# Antibody substitutions at a Bacteroidales nuclease interface

The target was the Phage-Barnase-EndoU-ColicinE5/D-RelE like nuclease 3 domain-containing protein from Bacteroidales.

Target sequence: MRFTVTNGIKMDVEVTKSDLKTIASKNTQDNRFNAFKNKLAQDIRGFIEKAKYEGWREVIPGKHPETAYFAYFSRELGEKAYLCIRKIKNTGLFKPYAIIDQKTFDAEITNLRK

Starting antibody Fv, numbered sequentially along each chain: VH: QVQLVQSGAEVKKPGSSVKVSCKASGYNFTRYFINWVRQAPGQGLEYLGIIFALLGLYNYNEKFKGRVTITADKSTSTAYMELSSLRSEDTAVYYCARIGNYRLGVRKDEAVWGQGTMVTVSS VL: DVVMTQSPLSLPVTLGQPASISCRSSQSVVRSNGRILLYWFQQRPGQSPRRLIYQGSNRDSGVPDRFSGSGSGTDFTLKISRVEAEDVGVYYCMQGLDFPLTFGQGTKLEIK

Modelled complex:
Amino acid sequence: MRFTVTNGIKMDVEVTKSDLKTIASKNTQDNRFNAFKNKLAQDIRGFIEKAKYEGWREVIPGKHPETAYFAYFSRELGEKAYLCIRKIKNTGLFKPYAIIDQKTFDAEITNLRK
Amino acid sequence: QVQLVQSGAEVKKPGSSVKVSCKASGYNFTRYFINWVRQAPGQGLEYLGIIFALLGLYNYNEKFKGRVTITADKSTSTAYMELSSLRSEDTAVYYCARIGNYRLGVRKDEAVWGQGTMVTVSS
Amino acid sequence: DVVMTQSPLSLPVTLGQPASISCRSSQSVVRSNGRILLYWFQQRPGQSPRRLIYQGSNRDSGVPDRFSGSGSGTDFTLKISRVEAEDVGVYYCMQGLDFPLTFGQGTKLEIK
């Protein structure tokens, strides 16, 4: 499925079955959240349209050679959820990568500062 | 030596368009947002829109929907703002600015503003 | 749009005396990771704006330590501990949380 979304920034997004499998495989330590994220993955467009843009990060050297960068979007849904989305170098399409909780997001930001 | 240098002042008639350039130097232009802001004589600051050339990201203030276009040329490290269907109330100084960085994990950033471009709209 | 409200809009101050400028936002300007997206700019007569304070309280390089920013949530303050002649100008707060970015109306600081 492909769509265009504007949430502060215009993005052309593609979501495939492979992307959804990737999201499902990236669990947090919170099993309640992992079930919740799988429901959120059913409507990535709806998530982005109502989310706040949190920022972007570079790819770790030697990882994800096809990816230009990662971007993060958040929603308050009784608890905080973050969508990590990646821009593909050769197509320019954005593809969802992970949905994570606050604790996981904070840990990722701390690791970037190292 | 981080600099934003804008094109010169312009006098325009109502109904025409203006295109202001903003050339960046001293840093990697594509890795930072460029913001466009204007200030009518004796008035406050008004936000027009934003571009991030590396990521191909842009947006415009809805107030200017259909009249403002913001672009970038990576090869010349230059951003452009074009405002069409000019009216007398569009008379203002137009600024480009690097205000902040949305790069996660980076706390320190630098800001720089262009010198401004006076656009006068009169018959 | 997030509305930014400054007070006072005009601020005559005696040289050497403190000055305080208030900025209130219509909603929180604190991002999910705790980052405060509230900025202060100074515009001297005839010049481009210059950022003084980023992320609520951090002074930019070259900004004198007599300038300080404080606050959280929706209420923020810029303070000048001792006003100098070079401080004349208009001061703006700005939120960086939601698009479009929005500025306060400005506070004109003048020497009495």
């Amino acid at each position: 499925m492909r769509f265009t979304v504007t949430n502060g920034i215009k993005m052309d997004v593609e979501v495939t079955k492979s992307d959804l499998k990737t999201i499902a495989s990236k669990n947090t330590q919170d099993n309640r959240f992992n079930a919740f994220k799988n429901k959120l993955a059913q409507d990535i467009r709806g998530f982005i349209e109502k989310a706040k843009y949190e920022g972007w990060r570079e790819v770790i050297p030697g990882k994800h050679p096809e990816t230009a960068y990662f971007a993060y979007f958040s929603r308050e849904l009784g608890e905080k959820a973050y969508l990590c989305i990646r821009k593909i170098k050769n197509t320019g399409l954005f593809k969802p990568y992970a949905i994570i909780d606050q604790k996981t997001f904070d840990a990722e930001i701390t690791n970037l500062r190292k | 030596q981080v600099q934003l240098v804008q094109s010169g002042a312009e006098v325009k008639k109502p109904g025409s368009s203006v295109k202001v350039s903003c050339k960046a130097s001293g840093y990697n232009f594509t890795r930072y947002f460029i913001n466009w802001v204007r200030q009518a004589p004796g008035q406050g600051l008004e936000y027009l829109g934003i571009i991030f050339a590396l990521l191909g990201l842009y947006n415009y203030n809805e107030k200017f929907k259909g009249r403002v276009t913001i672009t970038a040329d990576k090869s010349t490290s230059t951003a452009y703002m074009e405002l069409s269907s000019l009216r007398s109330e569009d008379t203002a100084v137009y600024y480009c600015a690097r205000i902040g960085n949305y790069r996660l994990g980076v706390r320190k950033d630098e800001a720089v503003w262009g010198q401004g471009t006076m656009v006068t709209v009169s018959s | 749009d997030v509305v930014m409200t400054q007070s006072p809009l005009s601020l005559p101050v005696t040289l050497g005396q403190p000055a305080s400028i208030s900025c209130r936002s219509s909603q929180s300007v604190v991002r999910s990771n705790g980052r405060i997206l509230l900025y202060w700019f100074q515009q001297r007569p005839g010049q481009s704006p210059r950022r003084l304070i980023y992320q609520g309280s951090n002074r930019d390089s070259g900004v004198p330590d007599r300038f300080s920013g404080s606050g959280s949530g929706t209420d923020f303050t810029l303070k000048i501990s001792r006003v100098e002649a070079e401080d004349v100008g208009v001061y703006y707060c700005m939120q960086g949380l939601d698009f479009p970015l929005t500025f306060g109306q400005g506070t004109k600081l003048e020497i009495k």

All structures and substitution effects described here came from computation, and none was measured experimentally.

## The VH loops and VL CDR1

Trial 1 applied VH Leu57→Tyr/VH Asn101→Thr/VL Arg31→His, and the modelled interaction got weaker. In the starting design, VH Leu57 in CDR2 had rested against target Ile9 and Phe94, VH Asn101 in CDR3 had grazed target Trp56, and VL Arg31 in CDR1 had formed a salt bridge with target Glu54. Histidine, shorter and mostly neutral, was probably a poor partner for that acid, but the variant could not be placed reliably and no single cause was isolated. The starting design remained the current lead.

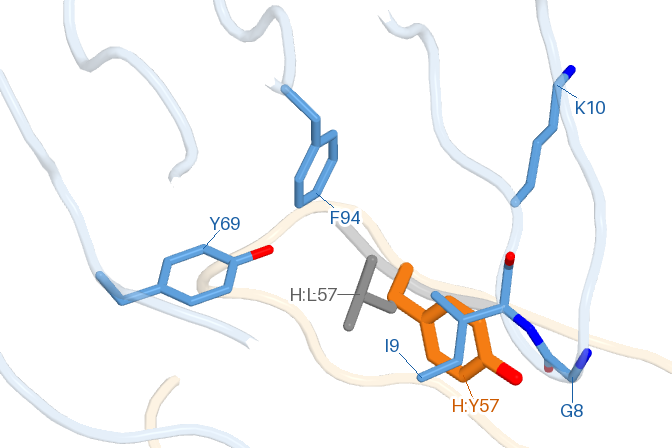
VH Leu57→Tyr is overlaid on the earlier pose near target Ile9, Tyr69 and Phe94, with the old side chain gray, the new one orange and target residues blue. Throughout, dashed lines are the polar contacts of just the one model drawn; the text goes by what most predictions agree on, which may be fewer bonds.

Trial 2, VH Tyr58→Pro, was expected to hurt. This CDR2 tyrosine had lain against target Lys10 and hydrogen-bonded to it. Proline lacks both the aromatic ring and a backbone NH, and may also have bent the loop. No dependable pose emerged to confirm this, and the substitution was dropped.

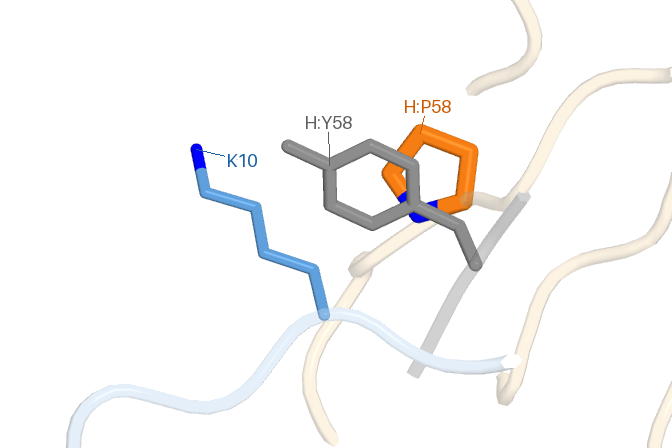
VH Tyr58→Pro is overlaid on the earlier pose beside target Lys10.

In trial 3, VH Arg31→Lys/VH Tyr102→Phe was predicted to be damaging and was not kept. VH Arg31 in CDR1 had paired with target Glu58, while VH Tyr102 in CDR3 had leaned on target Tyr53 and shared a backbone hydrogen bond with target Trp56. Both substitutions were conservative, preserving the charge and the ring, yet the pose became uncertain. The earlier contacts did not explain why.

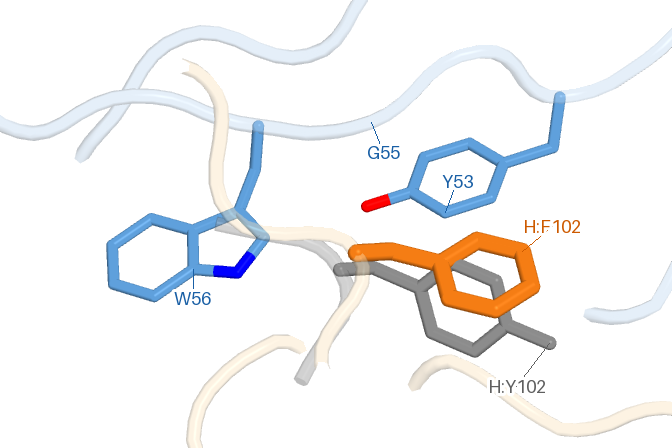
VH Tyr102→Phe is shown with target Tyr53, Gly55 and Trp56.

Trial 4 introduced VH Gly105→Tyr/VL Arg31→Lys, which weakened the modelled interaction and left the current lead unchanged. VH Gly105 in CDR3 had just reached target Ile109, Leu112 and Arg113 on a helical surface. A bulky ring may have disturbed the loop, or lysine may have reached target Glu54 less well than arginine. Without a trustworthy pose, neither explanation could be preferred.

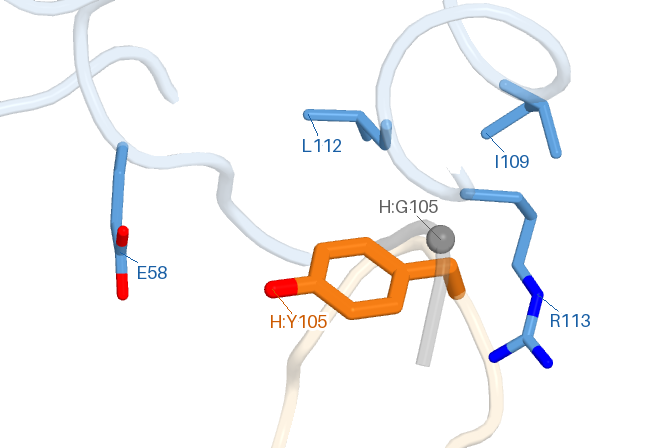
VH Gly105→Tyr is shown among target Glu58, Ile109, Leu112 and Arg113.

## VH CDR2 and CDR1

Trial 5, VH Leu57→Met, was expected to help. Methionine retained the contact with target Ile9 and exchanged target Phe94 for Tyr69. Its flexible, unbranched side chain may have fitted this hydrophobic patch more comfortably than leucine did. The variant became the current lead.

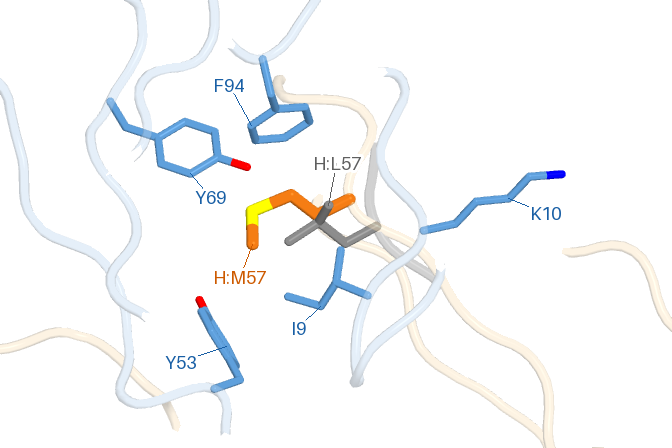
VH Leu57→Met is shown with target Ile9, Tyr53, Tyr69 and Phe94.

With VH Arg31→Asp in trial 6, the modelled interaction got weaker. The salt bridge to target Glu58 disappeared, leaving aspartate with only a glancing contact to target Trp56. This suggested that the acidic loop residue favored a positive partner, and arginine was retained.

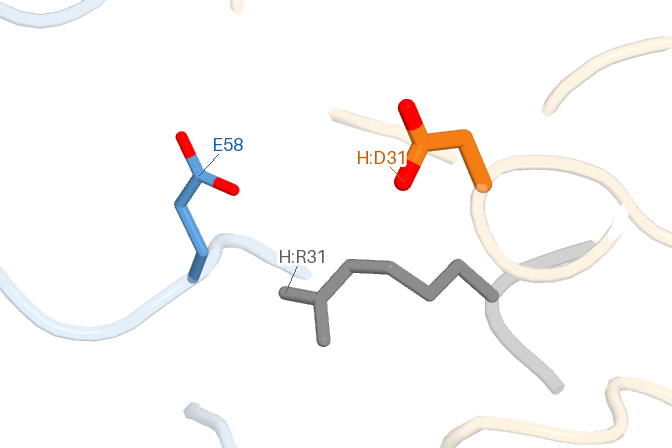
VH Arg31→Asp is shown beside target Glu58.

Trial 7 combined VH Gly56→Asp/VH Tyr58→Gln and was predicted to be severely damaging. VH Gly56 had brushed target Lys87, and VH Tyr58 had held target Lys10 through packing and a backbone hydrogen bond. The variant had no reliable placement. Losing glycine's conformational freedom or tyrosine's broad surface could have unsettled CDR2, despite the apparent appeal of an acid near a lysine. Both substitutions were discarded.

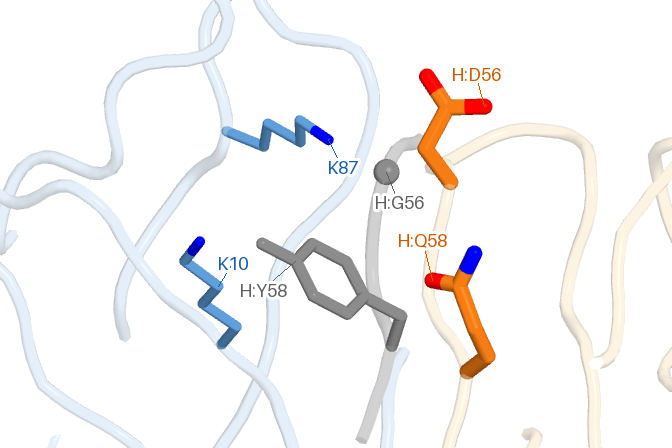
VH Gly56→Asp/VH Tyr58→Gln is shown with target Lys10 and Lys87.

Trial 8 tested VH Tyr58→Lys, which was expected to hurt and was not carried forward. Lysine made no lasting contact with the target, so both the packing and the backbone bond to target Lys10 were lost. Together with the proline and glutamine variants, this suggested that the aromatic ring helped seat this stretch of backbone.

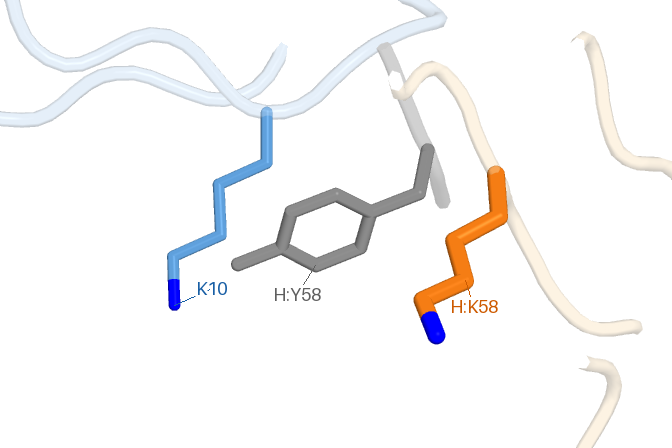
VH Tyr58→Lys is shown beside target Lys10.

In trial 9, VH Phe52→Asn was predicted to be advantageous and joined the current lead. The CDR2 phenylalanine had pressed against target Trp56, whereas asparagine had no persistent partner. Elsewhere, the backbone of VH Leu55 gained a hydrogen bond to target Tyr69, and VL Leu97 settled against target Lys52. Removing the large ring may have let the antibody sit more favorably, outweighing the local loss.

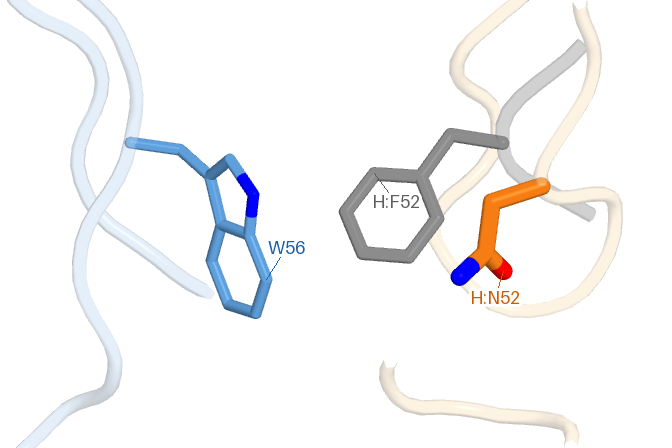
VH Phe52→Asn is shown beside target Trp56.

## The target's strands and helical surface

Trial 10 brought in VH Arg103→Asn/VL Asn33→Tyr, and the modelled interaction got stronger. VH position 103 in CDR3 kept its contact with target Trp56 but gave up a salt bridge to target Glu58. VL Asn33 in CDR1 had only skimmed target Tyr82, Gln102 and Phe105, whereas tyrosine lay against target Phe105, Asp106 and Ile109.

The backbone of VH Leu104 also gained a hydrogen bond to target Arg113, although VL Leu97 lost its packing against target Lys52 and VL Arg31 came near the similarly charged target Lys80. Better coverage of the helical surface was a plausible benefit, but neither substitution was tested alone. Both entered the current lead.

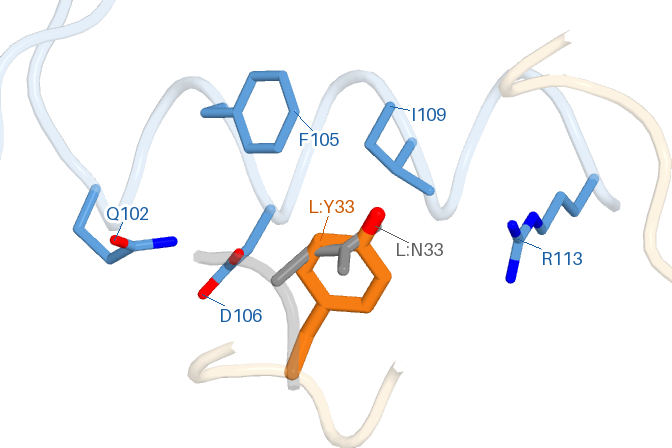
VL Asn33→Tyr is shown near target Phe105, Asp106 and Ile109, with the old binder overlaid on the new pose.

Trial 11, VH Leu55→Asn, was expected to hurt greatly. The CDR2 leucine had nestled against target Trp56 and Tyr69 while its backbone hydrogen-bonded to the latter. Asparagine is similar in size but polar, so it probably suited these aromatic surfaces poorly. No convincing pose was obtained, and leucine stayed.

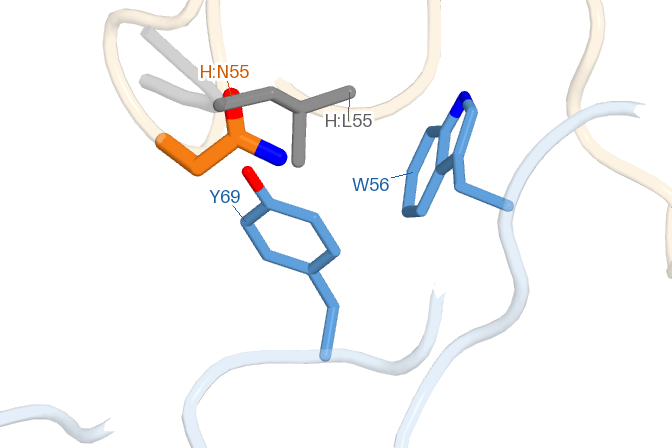
VH Leu55→Asn is shown with target Trp56 and Tyr69.

In trial 12, VH Arg31→Lys/VL Leu37→Arg/VL Leu97→Asn made the modelled interaction much stronger and became the current lead. VH Lys31 preserved the salt bridge with target Glu58 and added packing against it. VL Leu37 in CDR1 had lacked a stable contact, but arginine reached the backbone of target Glu54 with a hydrogen bond. In VL CDR3, Asn97 gave up leucine's faint contacts with target Lys52 and Tyr53.

Elsewhere, VH Leu54 met target Trp56, and VL Arg31 added packing against target Glu54 and a hydrogen bond to the backbone of target Tyr53. VL Arg35 no longer sat close to the positive target Arg113, though VL Tyr33 lost its packing against target Phe105. Fuller engagement of the strand may have driven the gain, but credit could not be assigned to one substitution. VH Arg31→Lys had also appeared in the unfavorable trial 3, with a different partner and background.

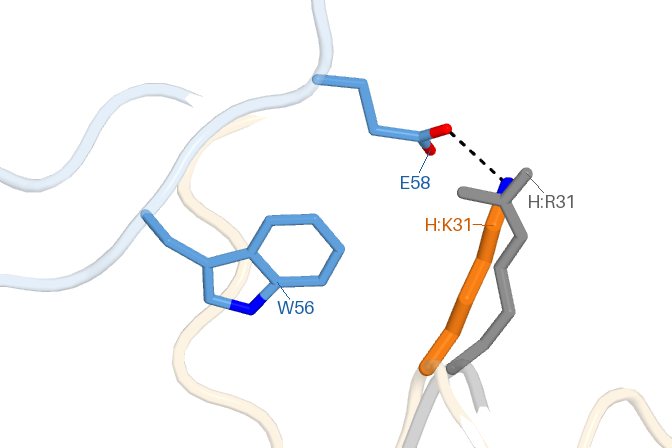
VH Arg31→Lys is shown with target Trp56 and Glu58.

## VH CDR3 and VL CDR1

Trial 13 made the substitution VH Asn101→Tyr, which was predicted to be damaging and was set aside. Asparagine had lightly touched target Trp56, and tyrosine found no consistent partner. VH Met57 and Tyr58 gained packing against target Tyr69 and Lys10, respectively, but VH Leu54 left target Trp56 and VL Arg35 lost its hydrogen bond to the backbone of target Glu54. The added bulk may have shifted the antibody's hold on the strand.

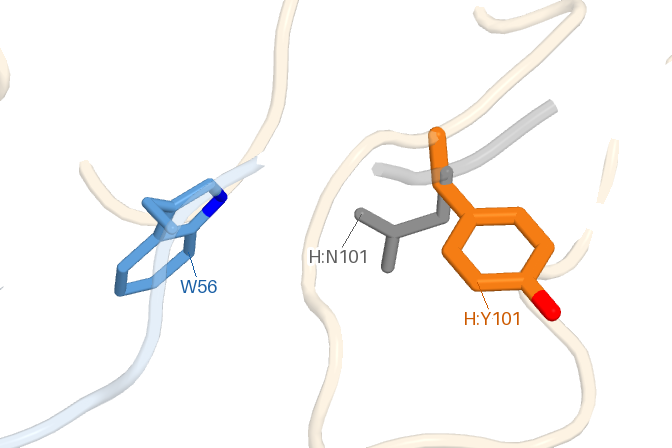
VH Asn101→Tyr is shown beside target Trp56.

With VL Arg31→Glu in trial 14, the modelled interaction got far weaker. Arginine had packed against target Glu54, formed a salt bridge with it and bonded to the backbone of target Tyr53. Glutamate merely grazed target Arg113. VL Ser32 switched from target Gln102 and Asp106 to target Glu54, Lys80 and Tyr82, and VH Leu54 lost its contact with target Trp56. Charge reversal beside an acid probably displaced the loop, and the current lead kept its arginine.

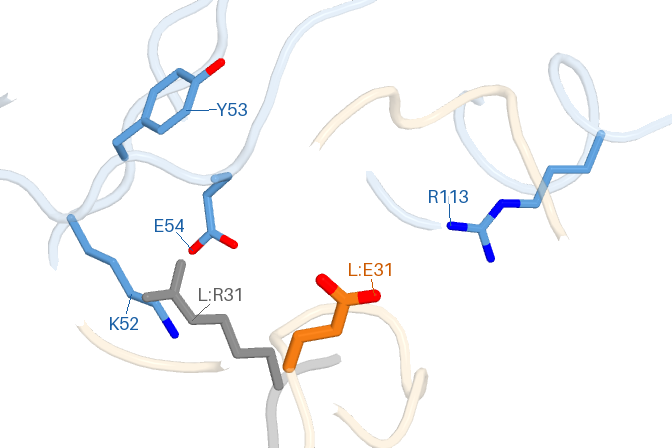
VL Arg31→Glu is shown with target Lys52, Tyr53, Glu54 and Arg113.

Trial 15, VH Arg107→Phe/VL Arg35→Lys, was expected to hurt. In VH CDR3, phenylalanine still lay against target Arg113 but lost arginine's hydrogen bond to that residue's backbone. VL Arg35 had engaged both the charge and the backbone of target Glu54 and rested on target Phe105, whereas lysine ended up near the positive target Arg113. VL Arg31 gained packing against target Lys52, but VL Tyr33 lost its bond to the backbone of target Thr110. The loss of either guanidinium group could have mattered, and neither substitution was kept.

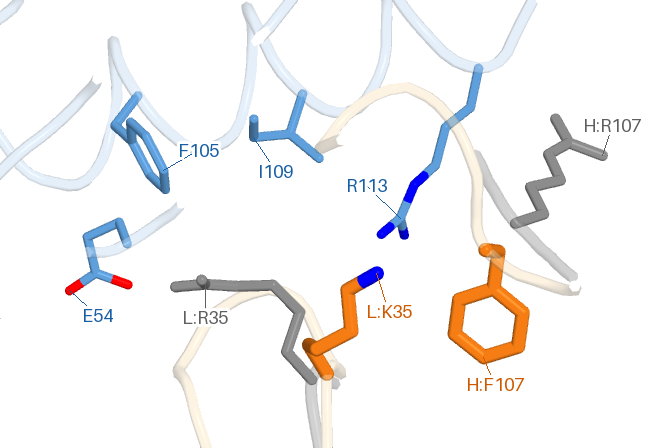
VH Arg107→Phe/VL Arg35→Lys is shown with target Glu54, Phe105, Ile109 and Arg113.

In trial 16, VH Gly105→Asn was predicted to be damaging and was not adopted. Glycine had made only marginal contact with target Leu112 and Arg113. Asparagine packed against target Glu58 and bonded to its backbone, while the backbone of VH Val106 gained a bond to target Arg113. However, VL Tyr33 and Arg35 lost their hydrogen bonds to the backbones of target Thr110 and Glu54, respectively. Consistent with trial 4, a side chain here may have disturbed how the loops fitted together.

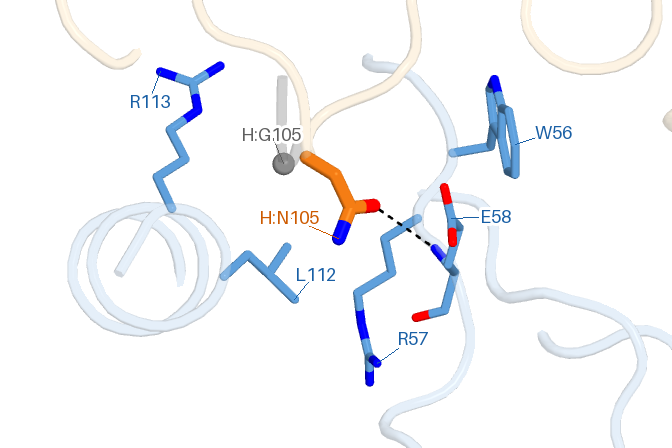
VH Gly105→Asn is shown with target Trp56, Glu58, Leu112 and Arg113.

## The whole interface

The best design was the one from trial 12, carrying VH Arg31→Lys/Phe52→Asn/Leu57→Met/Arg103→Asn and VL Asn33→Tyr/Leu37→Arg/Leu97→Asn. Its modelled interaction was much stronger than that of the starting design, and its interface was predicted with confidence.

Final sequences: VH: QVQLVQSGAEVKKPGSSVKVSCKASGYNFTKYFINWVRQAPGQGLEYLGIINALLGMYNYNEKFKGRVTITADKSTSTAYMELSSLRSEDTAVYYCARIGNYNLGVRKDEAVWGQGTMVTVSS VL: DVVMTQSPLSLPVTLGQPASISCRSSQSVVRSYGRIRLYWFQQRPGQSPRRLIYQGSNRDSGVPDRFSGSGSGTDFTLKISRVEAEDVGVYYCMQGNDFPLTFGQGTKLEIK

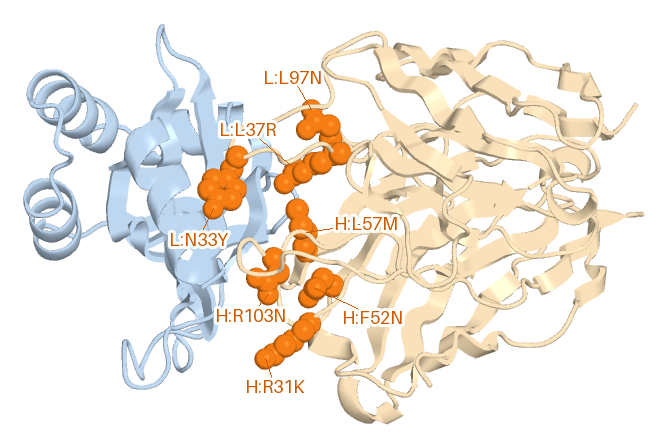
The final complex is shown with the target pale blue, the binder pale orange and the side chains that differ from the start as orange spheres.

The predictions favored a binder that followed the target strand from Lys52 to Trp56. VH Tyr102 and Leu104 paired with the backbone of target Trp56, while VH Leu54, Leu55 and Leu104 supplied hydrophobic packing around that residue. Flexible, nonpolar VH Met57 and aromatic VH Tyr58 suited the target loop at Gly8 and Ile9.

They also favored complementary charges: VL Arg31 and Arg35 at target Glu54, with VL Arg37 bonding to its backbone, a basic VH residue 31 at target Glu58, and VL Asp98 at target Lys52. On the helical surface, VL Tyr33 and VH Arg107 combined packing with hydrogen bonds, supported by the small, polar VL Ser32.

The predictions argued against acids at position 31 of either chain, polar asparagine at VH 55, loss of the ring at VH 58, and added bulk at VH 101 or 105. At VH 52 they preferred asparagine to a ring that touched the target, so a local contact had to be weighed against its effects on the rest of the interface.